Reading an antibody interface, one replacement at a time

The target is flavin reductase from Micromonosporaceae, and the sequence used here may be one domain of it.

Target sequence: MIGREERWRRHVPVRPSYRCRACGLDWPCPDGRLALLIGFRGSRVGLMVYLGSHLARALQELPEVPPTLLVGRFLHWVPRRR

The binder is an antibody Fv. Residues are counted straight along each chain, not by an antibody numbering scheme, with H: for the heavy chain and L: for the light.

Starting design, heavy chain then light chain: VH: EVQLVESGGGVVQPGGSLRLSCVASGFTVSKSWMNWVRQAPGKGLEWVAFVSYDGSSKYYAESVRGRFTISRDDSKNTVFLQMDSLRPEDTAIYYCAKEDDDDDGDYVTTAFAHWGQGTLVTVSS VL: QSALTQPASVSGSPGQSITISCTGTSSDVGSLNLVSWYRQHPGEAPKAIIFDVSKLPSGISNRFSGSKFGNTASLTISGLQAEDEADYYCAAYPSNSLYLFGGGTKVTVL

Everything below, structures and changes in binding alike, comes from a computer model judging predicted interfaces; none of it has been measured in a laboratory.

What happens if a lysine takes the place of a tyrosine in CDR-H2? The replacement is H:Y53K, and in the starting design H:Y53 rests against the target's R21 and A22. The variant ranks far lower, and the starting design remains the best design so far. The model finds no dependable placement for K53, so there are no new contacts to read. A likely reason is charge: lysine gives up the aromatic ring and brings a positive group towards an arginine.

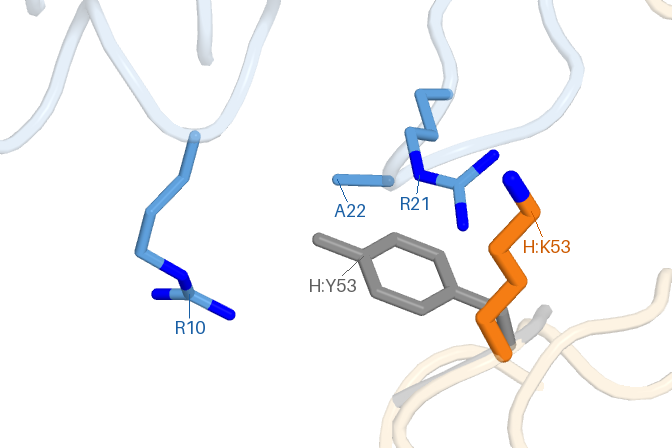
H:Y53K, with the old side chain in gray, the new one in orange and the target's R10, R21 and A22 in blue, the variant laid onto the earlier design's pose. Here and below, any dashes link polar atoms that lie close in one sampled model; the description keeps to bonds found in a majority of the models.

Now take two positions at once, H:W33F in CDR-H1 and L:N33R in CDR-L1. H:W33 lies against the target's V14, R19, R21 and G24, and its side chain hydrogen-bonds to the backbone of R21. L:N33 touches V65. Does the pair help? It is predicted to bind worse, and the best design so far is unchanged. Neither new side chain is placed reliably. Phenylalanine is smaller than tryptophan and cannot make its hydrogen bond, which may matter, but the pair doesn't tell us which replacement does the harm.

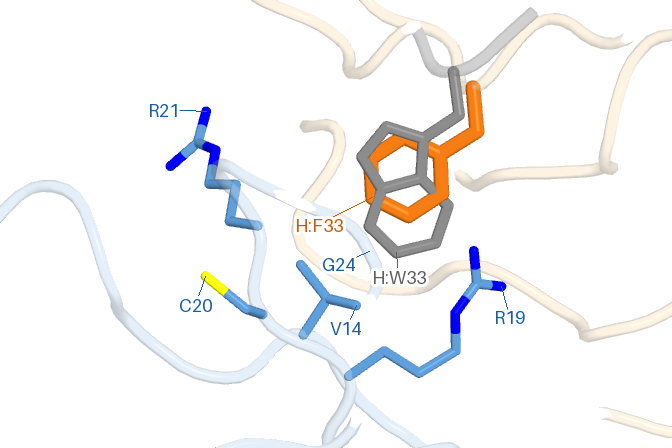
H:W33F beside the target's V14, R19, C20, R21 and G24.

Suppose the same tryptophan becomes a tyrosine, which keeps both a ring and a polar group. The replacement is H:W33Y, made alone, and the contacts at stake are again V14, R19, R21 and G24, plus the hydrogen bond to the backbone of R21. Is that a close enough substitute? The variant ranks lower, so tryptophan stays. No trustworthy position emerges for Y33. Tyrosine's smaller ring system may simply cover less of this surface.

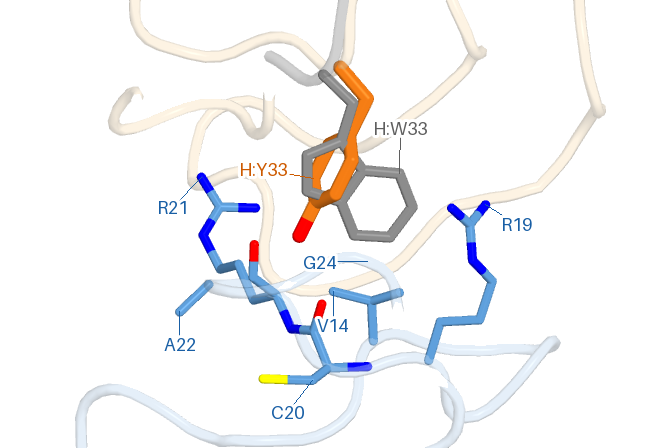
H:W33Y beside the target's V14, R19, C20, R21, A22 and G24, laid onto the earlier design's pose.

What about adding a little bulk in two loops? H:D106E lengthens an acidic side chain in CDR-H3, where D106 pairs backbone to backbone with the target's R15. L:L34F puts an aromatic ring in CDR-L1, where L34 touches S17. Together they are predicted to bind better, and both replacements carry forward in the best design so far. E106 keeps the same backbone pairing, while F34 reaches P16, S17 and L62. The broader nonpolar contact of the phenylalanine is a plausible source of the gain, though the two replacements are never tested apart.

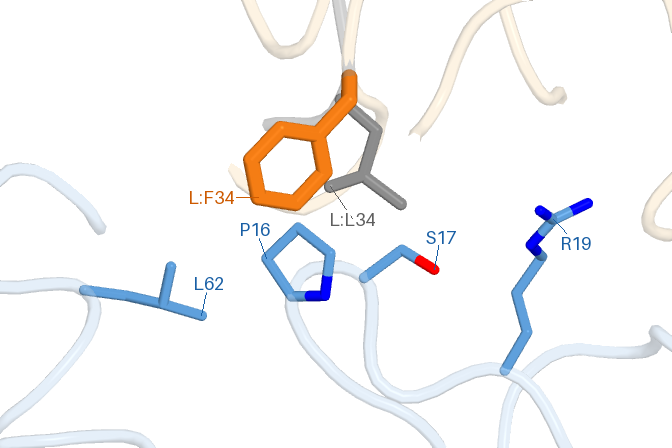
L:L34F beside the target's P16, S17, R19 and L62.

Can four replacements cooperate? Take H:W33F, H:Y107R, H:T110P and L:N33R. H:W33 has the contacts already described; H:Y107, in CDR-H3, lies against R15 and P16; H:T110, in the same loop, only grazes P16 and S17; and L:N33 now has no lasting contact with the target. This variant ranks lower, and none of the four is kept. F33 retains R19 and G24 but loses V14, R21 and the hydrogen bond. R107 forms a salt bridge with E61 yet sits near R15, also positive. P110 meets S17 and R19, and L:R33 pairs with D26 while lying close to R73. Nearby, H:F50 loses C23 and H:Y53 loses A22, while H:S52 gains C23. The new salt bridges evidently don't make up for the losses, but the blame cannot be divided among the four.

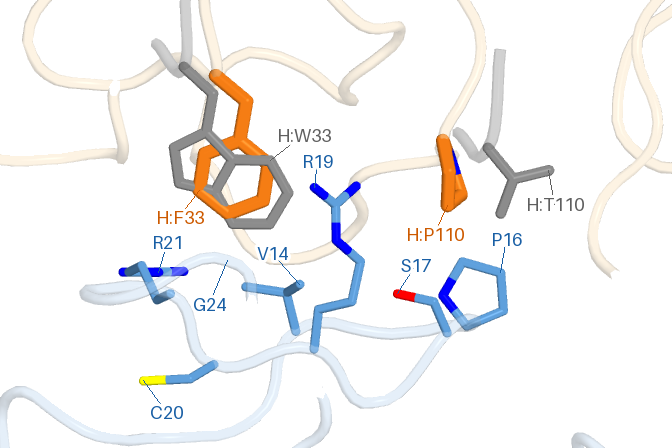
H:W33F and H:T110P beside the target's V14, P16, S17, R19, C20, R21 and G24.

Consider next a set centered on CDR-H2: H:S52L, H:Y53R and H:S56T, with L:Y93T in CDR-L3. H:S52 hydrogen-bonds to the backbone of A22, H:Y53 covers R21 and A22, H:S56 hydrogen-bonds to R10, and L:Y93 both touches and hydrogen-bonds to R19. How does the model judge the exchange? Far worse predicted binding, and the best design so far stands. None of the four new side chains can be located with any assurance. R53 again puts positive charge where tyrosine faced R21, which may contribute, but with four changes made together that remains a suspicion.

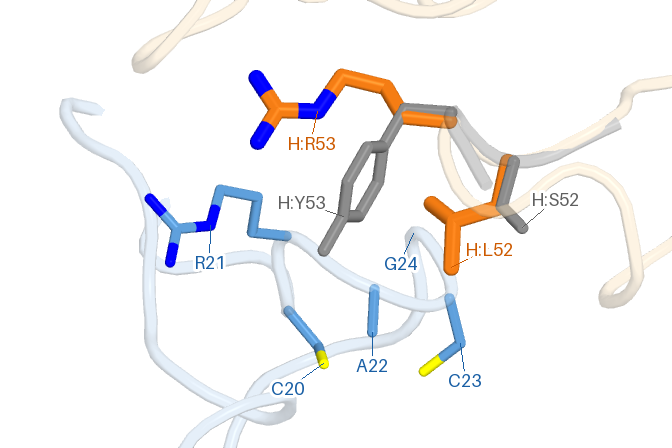
H:S52L and H:Y53R beside the target's C20, R21, A22, C23 and G24, laid onto the earlier design's pose.

Back to H:W33F, this time with no companions. What does the tryptophan contribute by itself? It touches V14, R19, R21 and G24 and hydrogen-bonds to the backbone of R21. Without it the variant ranks far lower, and W33 is retained. F33 has no settled place in the prediction. This is the clean test the earlier groups could not give: in this setting, the loss of size and of a polar group probably costs a good deal.

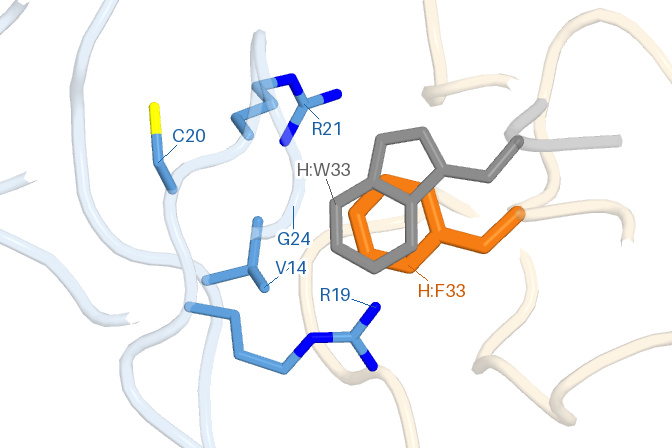
H:W33F on its own, beside the target's V14, R19, C20, R21 and G24.

What if three heavy-chain replacements, H:Y59E, H:V108I and H:T109Q, are joined by L:F34T? H:Y59, at the end of CDR-H2, lies on L25. H:V108, in CDR-H3, touches V14 and pairs backbone to backbone with R15. H:T109 brushes R19, and L:F34 holds P16, S17 and L62. The set is predicted to bind far worse, and all four are dropped. The model offers no convincing arrangement for any of them. Two aromatic rings disappear at once, a reasonable suspect, though the set does not show which loss matters more.

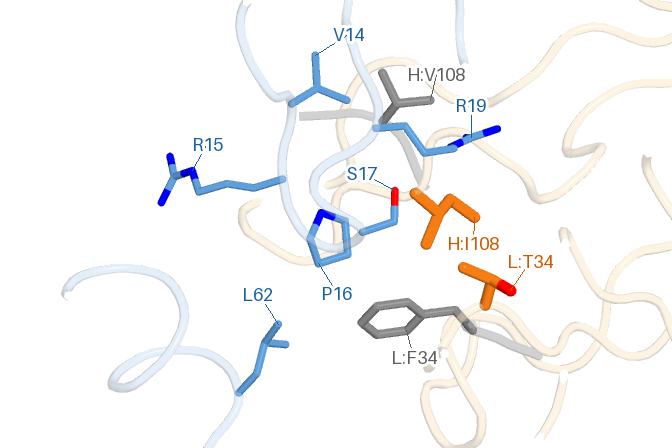
H:V108I and L:F34T beside the target's V14, R15, P16, S17, R19 and L62, laid onto the earlier design's pose.

Is a side-chain hydrogen bond always worth keeping? H:S52A tests this in CDR-H2 by removing the hydroxyl through which S52 bonds to the backbone of A22. The variant ranks higher, and A52 joins the best design so far. Alanine now touches C23. H:D54 gives up its salt bridge with R10 but gains a backbone pairing and contact with A22; L:K68 gains a salt bridge with E64; H:F50 loses C23. A small nonpolar side chain may suit the surface at C23 better than a polar one, and the neighboring changes may help as well.

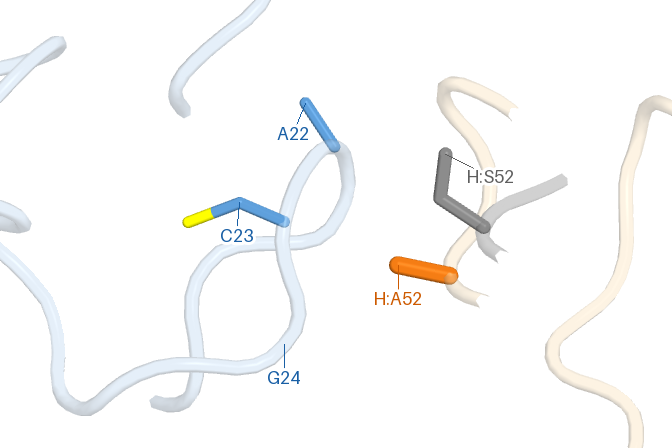
H:S52A beside the target's A22, C23 and G24.

Proline at H:110 has appeared once already, in company. What does H:T110P do alone? In CDR-H3 the threonine has little more than a glancing contact with S17. The answer is better predicted binding, and P110 is carried forward. The proline lies against P16, and the hydrogen bond of L:Y93 moves from R19 to D26. Two nonpolar prolines meeting is a sensible, if tentative, explanation.

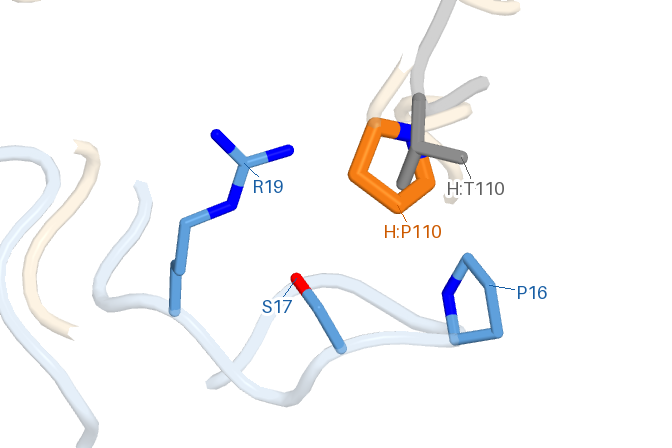
H:T110P beside the target's P16, S17 and R19.

Would more bulk in CDR-H2 and a charge in CDR-L3 find something to hold? The replacements are H:S57F, where S57 touches C23, and L:Y99R, where Y99 makes slight contact with R19. The pair ranks far lower, and neither is kept. F57 does gain contacts, reaching H11, C23 and D31, but R99 sits near R19 with the same charge. Elsewhere H:F50 loses G24, H:E99 loses its salt bridge with R19, and H:P110 loses P16. Repulsion between the arginines is one probable cause; the share belonging to F57 is not yet clear.

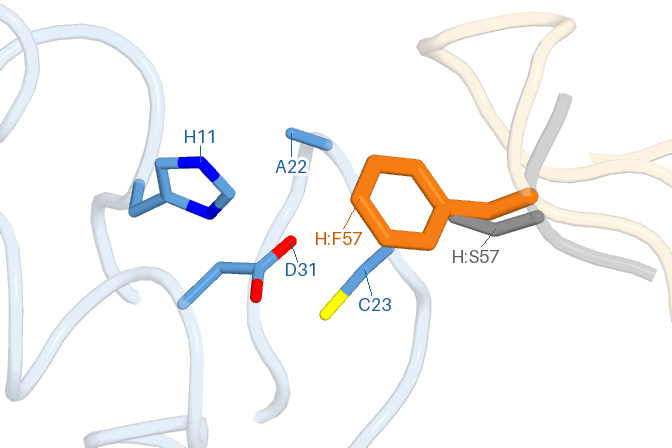
H:S57F beside the target's H11, A22, C23 and D31.

So what does L:Y99R do without its partner? The tyrosine's light contact with R19 is all that is directly given up. The variant is predicted to bind worse, so Y99 remains. R99 again lies near R19; H:E99 loses its salt bridge there, H:W33 loses R19 and H:P110 loses P16. New hydrogen bonds from H:Y53, H:G105 and L:S95 do not make up the difference. Like charges probably explain much of it. Since the earlier pair fared worse still, S57F likely added harm of its own.

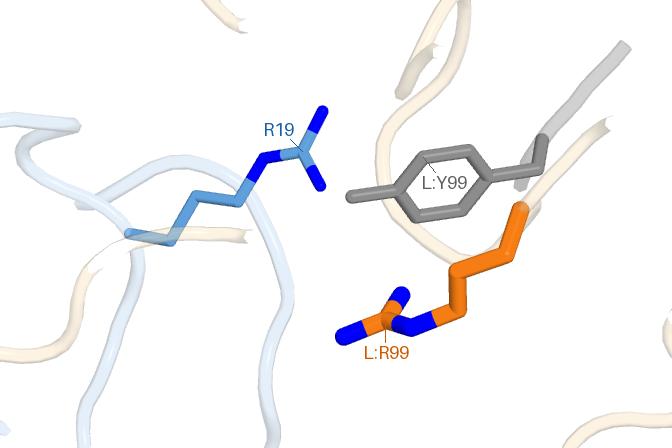
L:Y99R beside the target's R19.

Might a flexible side chain manage at H:57 where a rigid ring was tried? H:S57M replaces the small serine that touches C23. The variant ranks far lower, and S57 stays. M57 contacts R10 instead, and the whole binder shifts on the target. H:A52 loses C23, while H:D54 loses its contact and backbone pairing with A22. Methionine's larger size is the likely trouble at a position where serine sits close to the target.

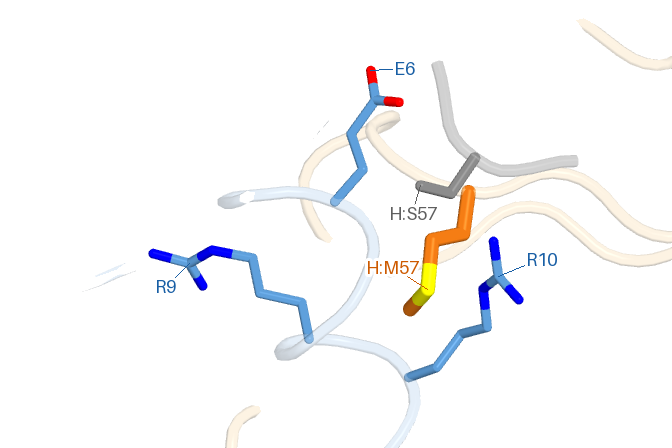
H:S57M beside the target's E6, R9 and R10, with the old binder laid onto the new pose.

How much does one extra carbon matter in CDR-H3? H:V108I keeps a branched, nonpolar side chain where V108 touches V14 and pairs through its backbone with R15. The variant ranks about level, so valine is retained. I108 repeats both contacts, and L:K68 gains contact with E64. The two side chains are so alike that a near tie is unsurprising.

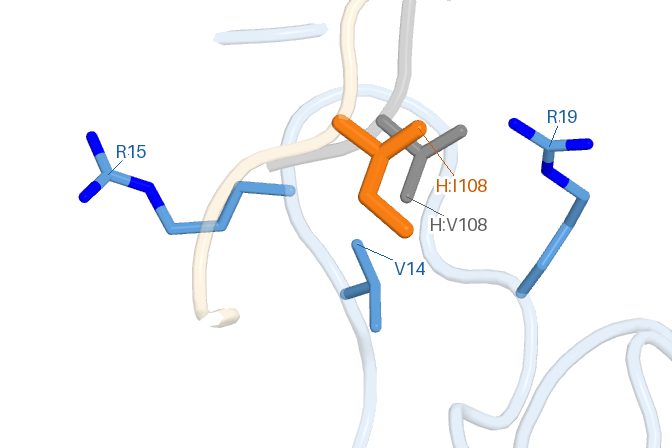
H:V108I beside the target's V14, R15 and R19.

And if H:Y59 becomes an asparagine, polar but with no ring? In the best design so far, Y59 lies on L25 and its side chain hydrogen-bonds to the backbone of C23. H:Y59N is predicted to bind far worse, and the tyrosine is kept. N59 cannot be placed with certainty. Asparagine can still form hydrogen bonds, so the missing aromatic surface against L25 is the likelier loss.

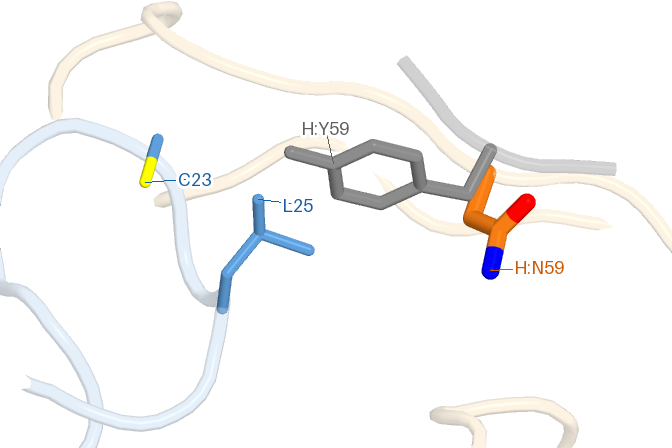
H:Y59N beside the target's C23 and L25, laid onto the earlier design's pose.

Finally, can a group of replacements rework the surface together? H:W33F and L:N33R return with H:Y53I and H:V108D. W33 touches V14, R19 and R21 and hydrogen-bonds to the backbone of R21; Y53 covers R21 and A22; V108 touches V14 and pairs with R15; L:N33 rests on L62. The variant ranks higher, and all four are carried forward. D108 keeps V14 and R15, adds hydrogen bonds to S17 and forms a salt bridge with R19. I53 moves to W8 and pairs through its backbone with A22, F33 keeps R19 and gains G24, and L:R33 pairs with D26 despite lying near R73. H:K31 also reaches W8, while H:F50 loses G24 and H:Y107 loses R15. An acid meeting an arginine is the most readily explained gain, but the credit belongs to the group.

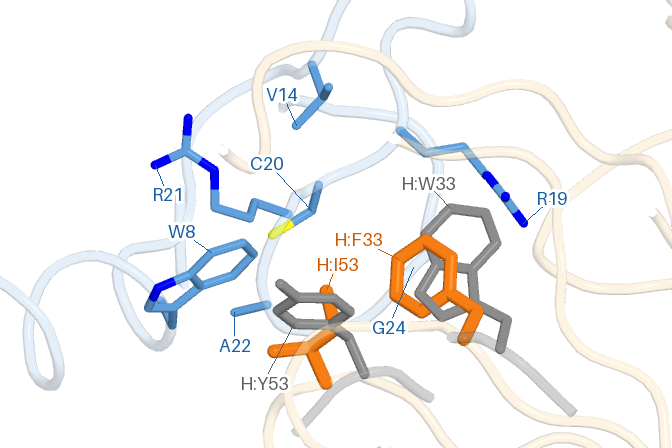
H:W33F and H:Y53I beside the target's W8, V14, R19, C20, R21, A22 and G24.

That last variant is the overall best, and it ranks far higher than the starting design. It carries H:W33F, H:S52A, H:Y53I, H:D106E, H:V108D, H:T110P, L:N33R and L:L34F.

Final design, heavy chain then light chain: VH: EVQLVESGGGVVQPGGSLRLSCVASGFTVSKSFMNWVRQAPGKGLEWVAFVAIDGSSKYYAESVRGRFTISRDDSKNTVFLQMDSLRPEDTAIYYCAKEDDDDDGEYDTPAFAHWGQGTLVTVSS VL: QSALTQPASVSGSPGQSITISCTGTSSDVGSLRFVSWYRQHPGEAPKAIIFDVSKLPSGISNRFSGSKFGNTASLTISGLQAEDEADYYCAAYPSNSLYLFGGGTKVTVL

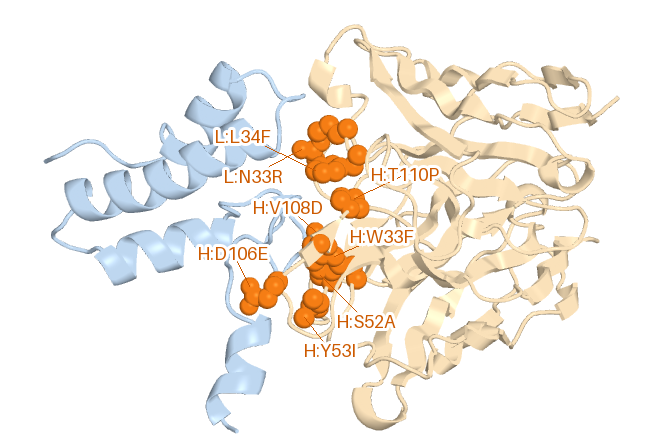
The whole final complex, with the target in pale blue, the binder in pale orange and the side chains that differ from the start as orange spheres.

What, then, does this target want from a binder? Its surface is rich in arginine, and the predictions favor meeting it with acids from CDR-H3: in the final model H:E99 and H:D108 both pair with R19, and H:E106 pairs with R7. Positive charge needs a partner. Arginine at L:99, close to R19, is unfavorable by itself, as is lysine at H:53; arginine at L:33 has D26 to pair with, yet it was only ever tried in groups, with mixed results.

In CDR-H2, the predictions favor a small side chain at H:52, where alanine improves on serine, and at H:57, where methionine does badly alone and phenylalanine appears to do so in its pair. H:59 calls for tyrosine: asparagine fails alone, and glutamate fails within a group. At H:53, isoleucine succeeds only as part of a group, so its own value is unknown.

Along the target's P16 and S17, nonpolar surface looks useful: proline at H:110 helps alone, and phenylalanine at L:34 arrives with a gain it shares with H:D106E. H:33 asks for the most caution. Phenylalanine there is predicted to be costly alone and in two groups, yet it is part of the best design, so its effect seems to depend on its companions. The predictions favor changing that position only together with its surroundings, and avoiding unpaired positive charge near R19 and R21, bulk at H:57, and the loss of the ring at H:59.